# Nanobody substitutions against a bacterial plasmid stabilization system protein

The target is a bacterial plasmid stabilization system protein: MKIRFLKPAQAEVDDAVLWYDSQSFGLGTQFLDDLDRAVRRIVSYPLSCPAIEPNLRRCLLSRFPYGLIYGVGADTIIVVAVSHLHREPRYWINRILNEGK

The starting nanobody, numbered sequentially along its chain: QLQLVESGGGLVQAGGSLRLSCTASGRIAFMGWFRQGPGKEREFVASIVSSGFATYYADSVKGRFTISRDNAKNTLYLQMNSLKSEDTAVYYCAKIPHMAFWLGGNDEDYVDVWGKGTRVTVSS

A model of the two together, with the target as the first chain:
Amino acid sequence: MKIRFLKPAQAEVDDAVLWYDSQSFGLGTQFLDDLDRAVRRIVSYPLSCPAIEPNLRRCLLSRFPYGLIYGVGADTIIVVAVSHLHREPRYWINRILNEGK
Amino acid sequence: QLQLVESGGGLVQAGGSLRLSCTASGRIAFMGWFRQGPGKEREFVASIVSSGFATYYADSVKGRFTISRDNAKNTLYLQMNSLKSEDTAVYYCAKIPHMAFWLGGNDEDYVDVWGKGTRVTVSS
């Protein structure tokens, strides 16, 4: 399975890495390691994480309070958001309505 | 707005070394180097994460080029050793998505911000 992050999801990864690095040296790298583990899990087992919408699932990071919000296509996994768990629920929902290219 | 400025390009003889720098106007989580040789398409060279821990290299430069960064100066480096005429190109600094870093993707269509480029010419 291929995996792709929507641009807003990429921005959320960047912001998280920079935020954690500003809190403690190397903490952004620990966030990336946790994210990489979650990415490898959904690539290997796309349907293992609970569905939260008809076509979206959420994979929780193990050490950081974030979830990967993703959809499973025919040959591609689309990550819609890298969402802090305390953000407004479903703030990312319109990202899938505007997905085209 | 984020800006990337490369420097350190120049003329160097084959077998020689050169160090490129890229200064960013702000902090960037994932950065990389691309290059475009005469009459060729732009190609991926190397990438690095903010901590410097993880790096990725194109096969054509592996073992000869080393990417590094200095986060205190918001500066990315490319140390190029054992230069060959095939390394002649304009070298571009880029802000890249983490996917290009983790999966070895080098699709320039995902690059968020490009630098202006710095020219490297390797002569015999």
């Amino acid at each position: 399975m291929k995996i792709r992050f929507l641009k807003p999801a990429q921005a959320e990864v960047d912001d998280a890495v920079l935020w954690y690095d500003s809190q403690s040296f190397g903490l952004g790298t620990q966030f990336l390691d946790d994210l990489d583990r979650a990415v490898r899990r959904i690539v290997s087992y796309p349907l293992s994480c609970p569905a939260i919408e008809p076509n979206l699932r959420r994979c929780l990071l193990s050490r950081f309070p974030y979830g990967l919000i993703y959809g499973v296509g025919a040959d591609t996994i689309i990550v819609v958001a890298v969402s802090h768990l305390h953000r407004e629920p479903r703030y990312w929902i319109n990202r899938i309505l505007n997905e085209g290219k | 707005q984020l800006q990337l400025v490369e420097s350190g390009g120049g003329l160097v003889q084959a077998g020689g070394s050169l160090r490129l720098s890229c200064t960013a106007s702000g902090r960037i989580a994932f950065m990389g180097w691309f290059r475009q040789g005469p009459g060729k398409e732009r190609e991926f060279v190397a990438s690095i994460v903010s901590s410097g821990f993880a790096t990725y290299y194109a096969d054509s430069v592996k073992g000869r080029f080393t990417i590094s960064r200095d986060n205190a100066k918001n500066t990315l480096y490319l140390q190029m050793n054992s230069l060959k005429s095939e390394d002649t190109a304009v070298y571009y600094c880029a802000k890249i998505p983490h996917m290009a870093f983790w999966l070895g993707g080098n699709d320039e269509d995902y690059v968020d911000v490009w630098g202006k480029g710095t020219r490297v010419t390797v002569s015999s």

All structures and binding effects are computer predictions rather than measurements.

## Candidate 1: A54R

Binder A54, in the second binding loop (CDR2), becomes arginine. The starting design cannot be placed reliably on the target, so the alanine's contacts are unknown.

The substitution is predicted to be highly advantageous and becomes the baseline. R54 lies against target T29 and forms a salt bridge with target D36. Its long, positive side chain probably anchors the loop to this acidic helix.

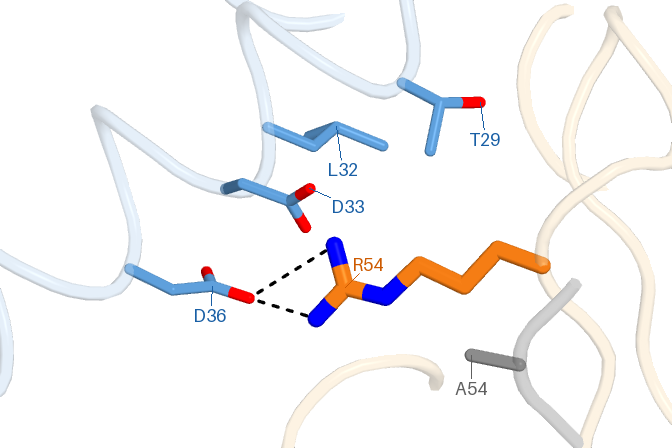
A54R, with the old side chain in gray, the new one in orange, and target T29, L32, D33 and D36 in blue. The close-ups each come from a single predicted structure, whose polar contacts are dashed; the text counts only contacts that most of the models share.

## Candidate 2: P97S and M99L

Both substitutions fall in the binder's CDR3, where P97 rests against target Q10, and M99 against target strand residues I3 and F5.

The pair ranks better and is carried forward. S97 only grazes Q10, and L99 retains F5 alone. Binder W102 gains target L35 as binder H98 loses it, binder F53 leaves target T29, and the R54 salt bridge opens. These contacts do not explain the gain, and neither substitution can be credited alone.

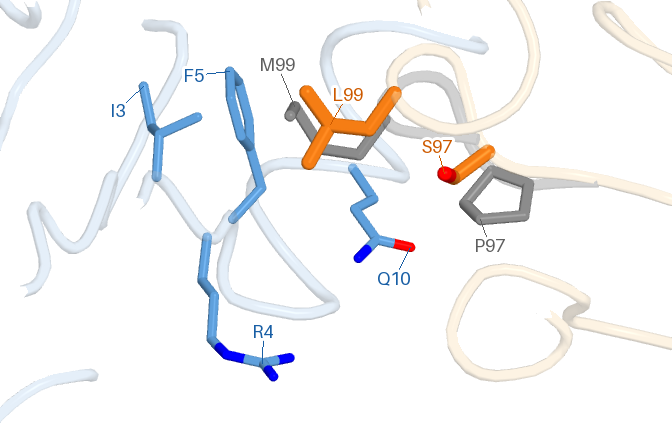
P97S and M99L beside target I3, R4, F5 and Q10.

## Candidate 3: S50M

Methionine replaces binder S50, a CDR2 residue that hydrogen-bonds to target D21.

The modelled interaction gets much weaker, so the baseline stands. M50 finds no stable partner. Binder S51 settles against D21, but binder R27 loses its hydrogen bond to the target L18 backbone, and binder R54 leaves target T29. The likely cost is giving up a polar contact for little in return.

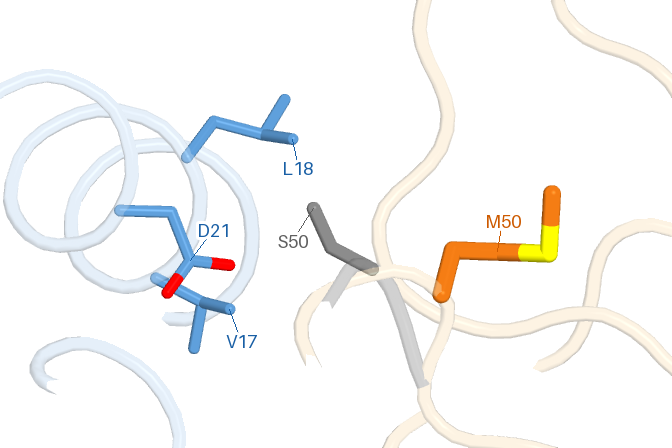
S50M near target V17, L18 and D21.

## Candidate 4: S51K and K95L

Binder S51 makes a backbone hydrogen bond to target D21 and also bonds to target T29. Binder K95, at the base of CDR3, forms a salt bridge with target D14.

Changing both is predicted to be severely damaging, and neither is kept. No dependable binding arrangement remains. Lysine may crowd position 51, and leucine cannot pair with an acid, but their effects are not separated here.

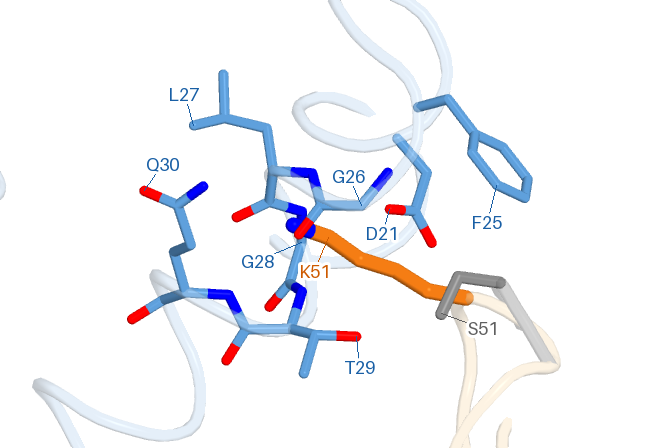
S51K laid onto the baseline pose, near target D21, F25, G26 and T29.

## Candidate 5: A29K

In CDR1, binder A29 nestles against target D14, V17 and L18. Here it becomes lysine.

This candidate ranks far worse and is dropped. It has no reliable placement, which suggests that lysine is too long for a spot so close to the helix, even with an acid nearby.

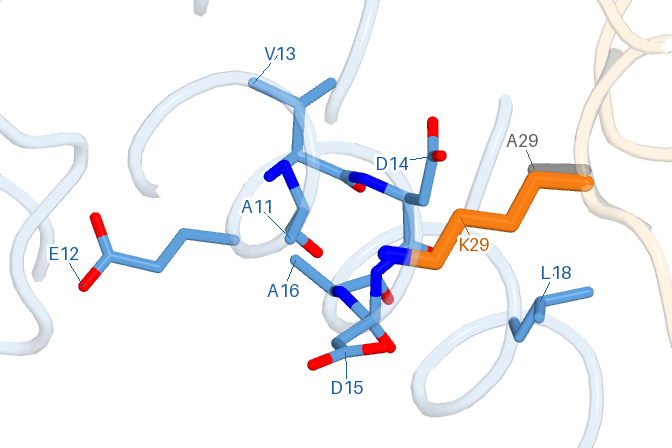
A29K laid onto the baseline pose, near target V13, D14, D15 and L18.

## Candidate 6: F30I

Isoleucine replaces binder F30, whose ring lies against target V13 and L32.

The change is expected to reduce affinity sharply, so F30 stays. I30 merely brushes L32. Binder S51 and F53 gain packing with target D21 and T29, respectively, while binder R27 and S51 lose hydrogen bonds to target L18 and T29. Isoleucine is hydrophobic too, but apparently lacks the shape to cover this patch.

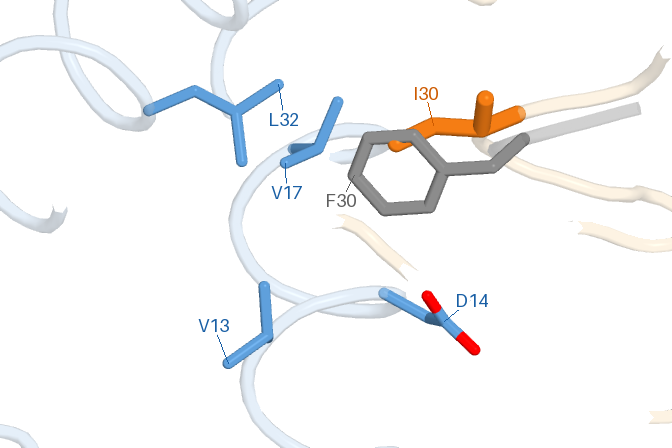
F30I beside target V13, D14, V17 and L32.

## Candidate 7: S50R and Y110R

Arginines replace binder S50, the hydrogen-bond partner of target D21, and binder Y110, a CDR3 residue that skims target I3 and R4.

Together they are predicted to be strongly deleterious and are discarded. The complex is too uncertain to read contacts from. R50 may fit poorly, or target R4 may repel R110.

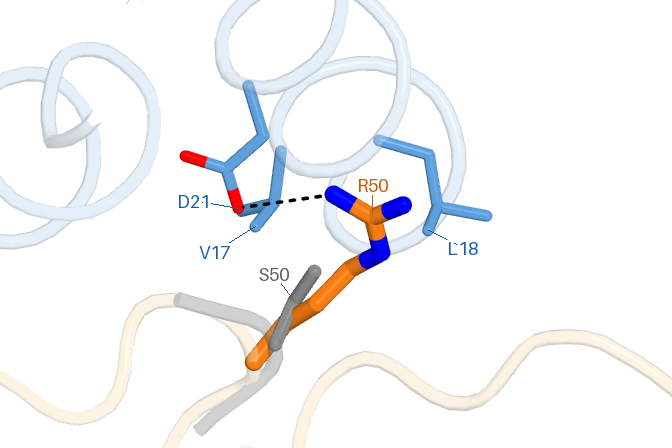
S50R near target V17, L18 and D21.

## Candidate 8: I28K

Binder I28, in CDR1, makes only glancing contact with target L18 and is changed to lysine.

The variant ranks far below the baseline and is set aside, with no trustworthy orientation on the target. So faint a contact hardly explains the loss; perhaps isoleucine supports the loop's own shape.

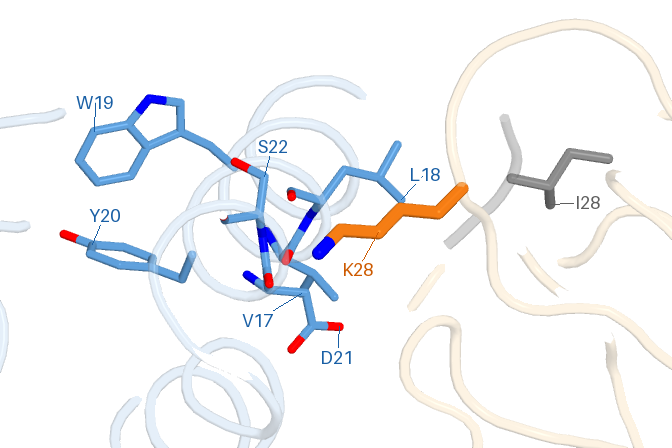
I28K laid onto the baseline pose, near target V17, L18, D21 and S22.

## Candidate 9: A29W

Tryptophan takes the place of binder A29 against target D14, V17 and L18.

A large drop in affinity is expected, and alanine is retained. Again the nanobody cannot be placed with confidence. Since a charged chain and an aromatic ring fare alike here, size is the likely shared problem.

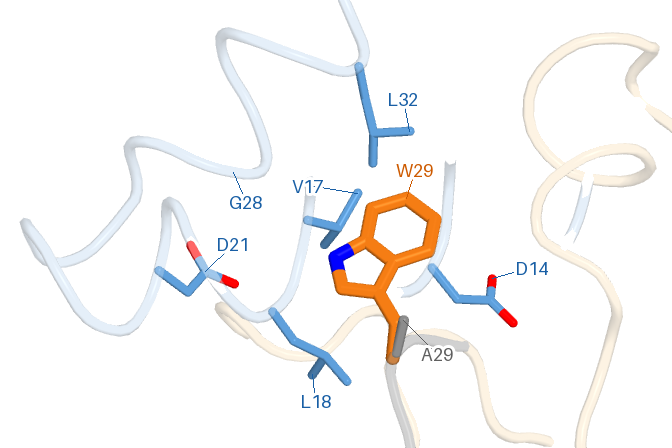
A29W laid onto the baseline pose, near target D14, V17, L18 and L32.

## Candidate 10: F53L

Binder F53, in CDR2, leans on target loop residues F25 and G26. It becomes leucine.

The modelled interaction gets stronger, and F53L joins the baseline. L53 keeps F25 and gives up G26. No added contact accounts for the improvement, though a smaller hydrophobic side chain may sit more comfortably against this loop.

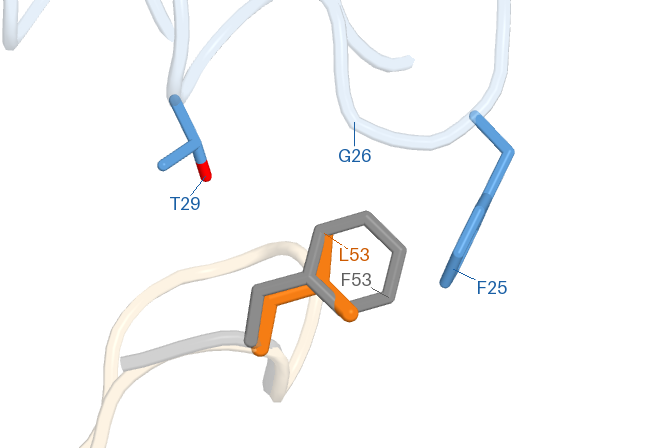
F53L beside target F25, G26 and T29.

## Candidate 11: F30Y and F101V

Binder F30 touches target V13 and L32, while binder F101 meets the same L32 from CDR3.

The double substitution is predicted to be very damaging and is not adopted. Neither new side chain holds a lasting contact. Binder H98 gains hydrogen bonds to target D14 and packing with target V17, while binder A29 loses both partners and binder S51 loses its backbone bond to target D21. Tyrosine's hydroxyl may suit the hydrophobic patch poorly, and valine may be too short to reach it.

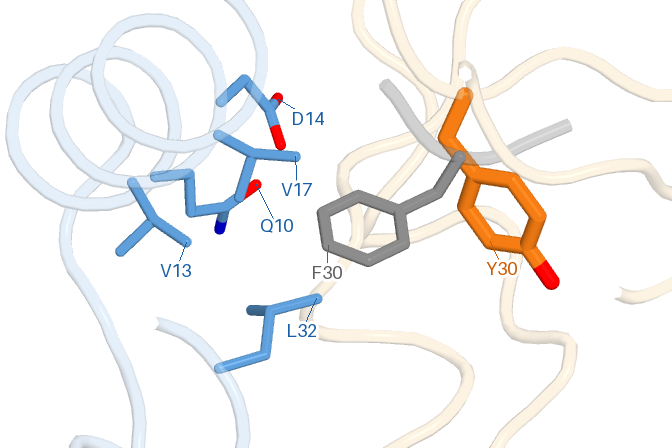
F30Y among target Q10, V13, D14, V17 and L32.

## Candidate 12: K95A

Binder K95, the salt-bridge partner of target D14, is shortened to alanine.

This ranks far worse, leaving the baseline unchanged. As with the candidate containing K95L, no reliable complex emerges. This time the substitution stands alone, implicating lysine's charge pairing, its support of CDR3, or both.

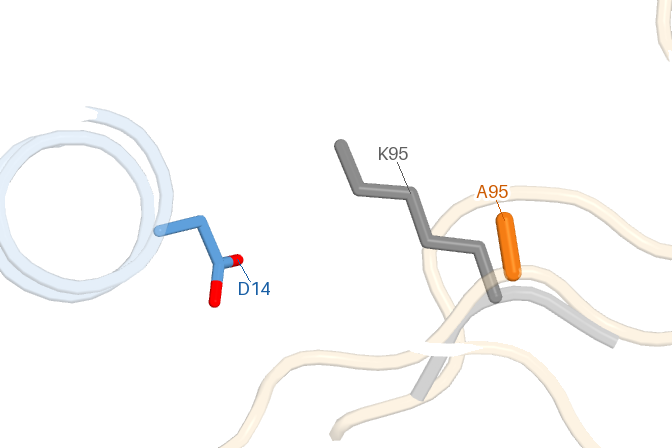
K95A with target D14.

## Candidate 13: W102L

Leucine replaces binder W102, a CDR3 residue lying against target L32 and D36.

The substitution is predicted to be neutral, and the baseline keeps W102. L102 holds the same partners, while binder F30 gains target V17 and binder H98 gains target L35. A medium-sized hydrophobic side chain seems sufficient here.

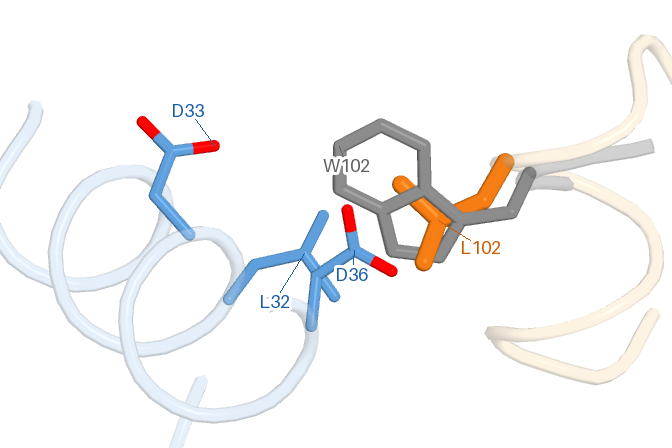
W102L beside target L32, D33 and D36.

## Candidate 14: S50M and S97L

Two binder serines change: S50, which hydrogen-bonds to target D21, and S97, which grazes target Q10.

The pair is expected to reduce affinity greatly and is left behind. M50 now rests against target L18 and D21, and L97 against Q10. Extra packing does not guarantee a gain. Since S50M also fares badly alone, methionine plausibly fails to repay the lost hydrogen bond; the effect of S97L is unresolved.

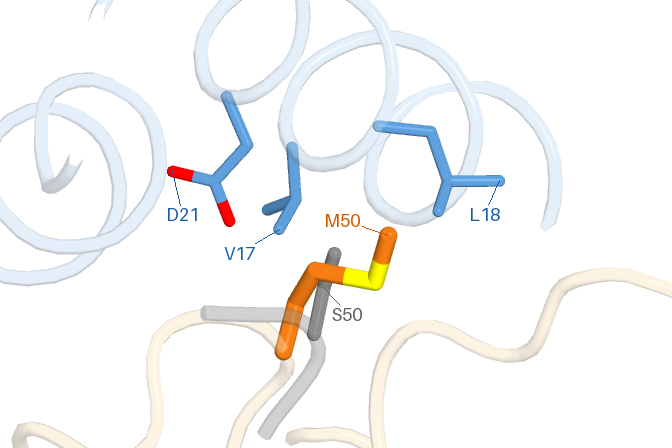
S50M alongside target V17, L18 and D21.

## Candidate 15: R27V and L99F

In CDR1, binder R27 lies against target L18 and hydrogen-bonds to its backbone. Binder L99 touches target F5.

With both replaced, the modelled interaction gets far weaker, so neither is kept. V27 retains the packing without the bond. F99 spreads across target F5, V13 and L35, while binder H98 loses F5 and V13, and binder K95 loses its salt bridge. The new ring may displace its neighbor, although R27V could also be responsible.

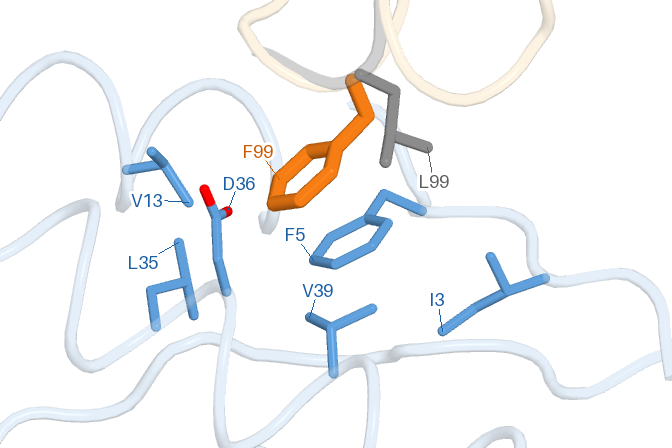
L99F among target I3, F5, V13, L35, D36 and V39.

## Candidate 16: S50W and H98Y

Tryptophan replaces binder S50, which bonds to target D21, and tyrosine replaces binder H98, which contacts target F5, Q10 and V13.

The combination is predicted to be beneficial and becomes the baseline. W50 covers target L18 and D21. Y98 fits among target F5, V13, L32, L35, D36 and V39, hydrogen-bonding to D36 and making a backbone hydrogen bond to Q10. Binder R54 regains its salt bridge to D36, and binder L99 reaches target I3.

Binder R27 and S51 lose their hydrogen bonds to L18 and D21, and binder K95 loses its salt bridge, so these bonds are not indispensable in every setting. Broader aromatic packing probably outweighs them, though neither substitution is tested alone.

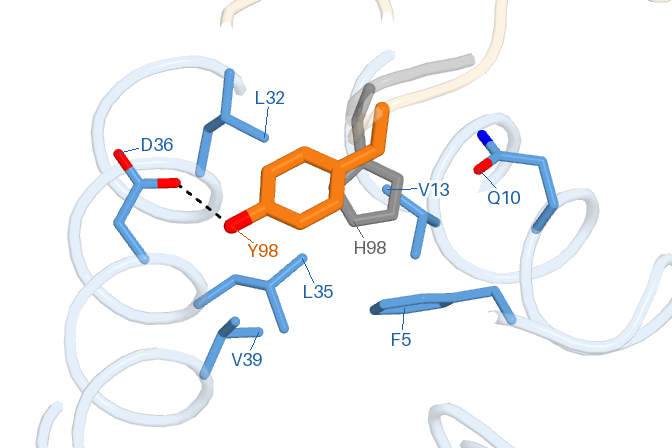
H98Y among target F5, Q10, V13, L32, L35, D36 and V39.

## The final design and what the predictions favor

The best design carries S50W, F53L, A54R, P97S, H98Y and M99L. It ranks far above the start and has a confidently predicted interface.

Final sequence: QLQLVESGGGLVQAGGSLRLSCTASGRIAFMGWFRQGPGKEREFVASIVWSGLRTYYADSVKGRFTISRDNAKNTLYLQMNSLKSEDTAVYYCAKISYLAFWLGGNDEDYVDVWGKGTRVTVSS

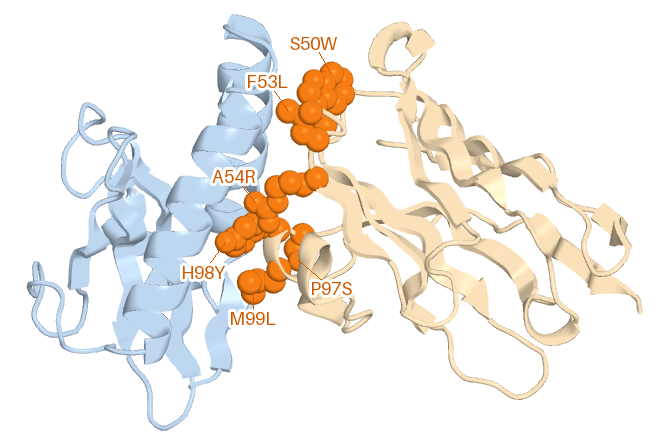
The final complex, with the target in pale blue, the binder in pale orange and side chains that differ from the start as orange spheres.

The predictions favor a binder that covers the target's hydrophobic helical surface and meets the neighboring acids with polar groups. In CDR1, that means a small A29 against target V17 and L18, and phenylalanine at 30 over target V13 and L32. In CDR2, they favor leucine at 53 against target F25, serine at 51 bonding to target T29, and arginine at 54 pairing with target D33 and D36.

Binder W50 and Y98 are favored as a pair, with tyrosine spanning the hydrophobic patch and bonding to target D36. So are binder S97 and L99, which meet target Q10 and the strand at I3 and F5. Binder position 102 accepts tryptophan or leucine.

The predictions argue against bulk at binder position 29, isoleucine at 30, methionine at 50 and lysine at 28. They also favor keeping binder K95, even though its salt bridge is absent from the final model.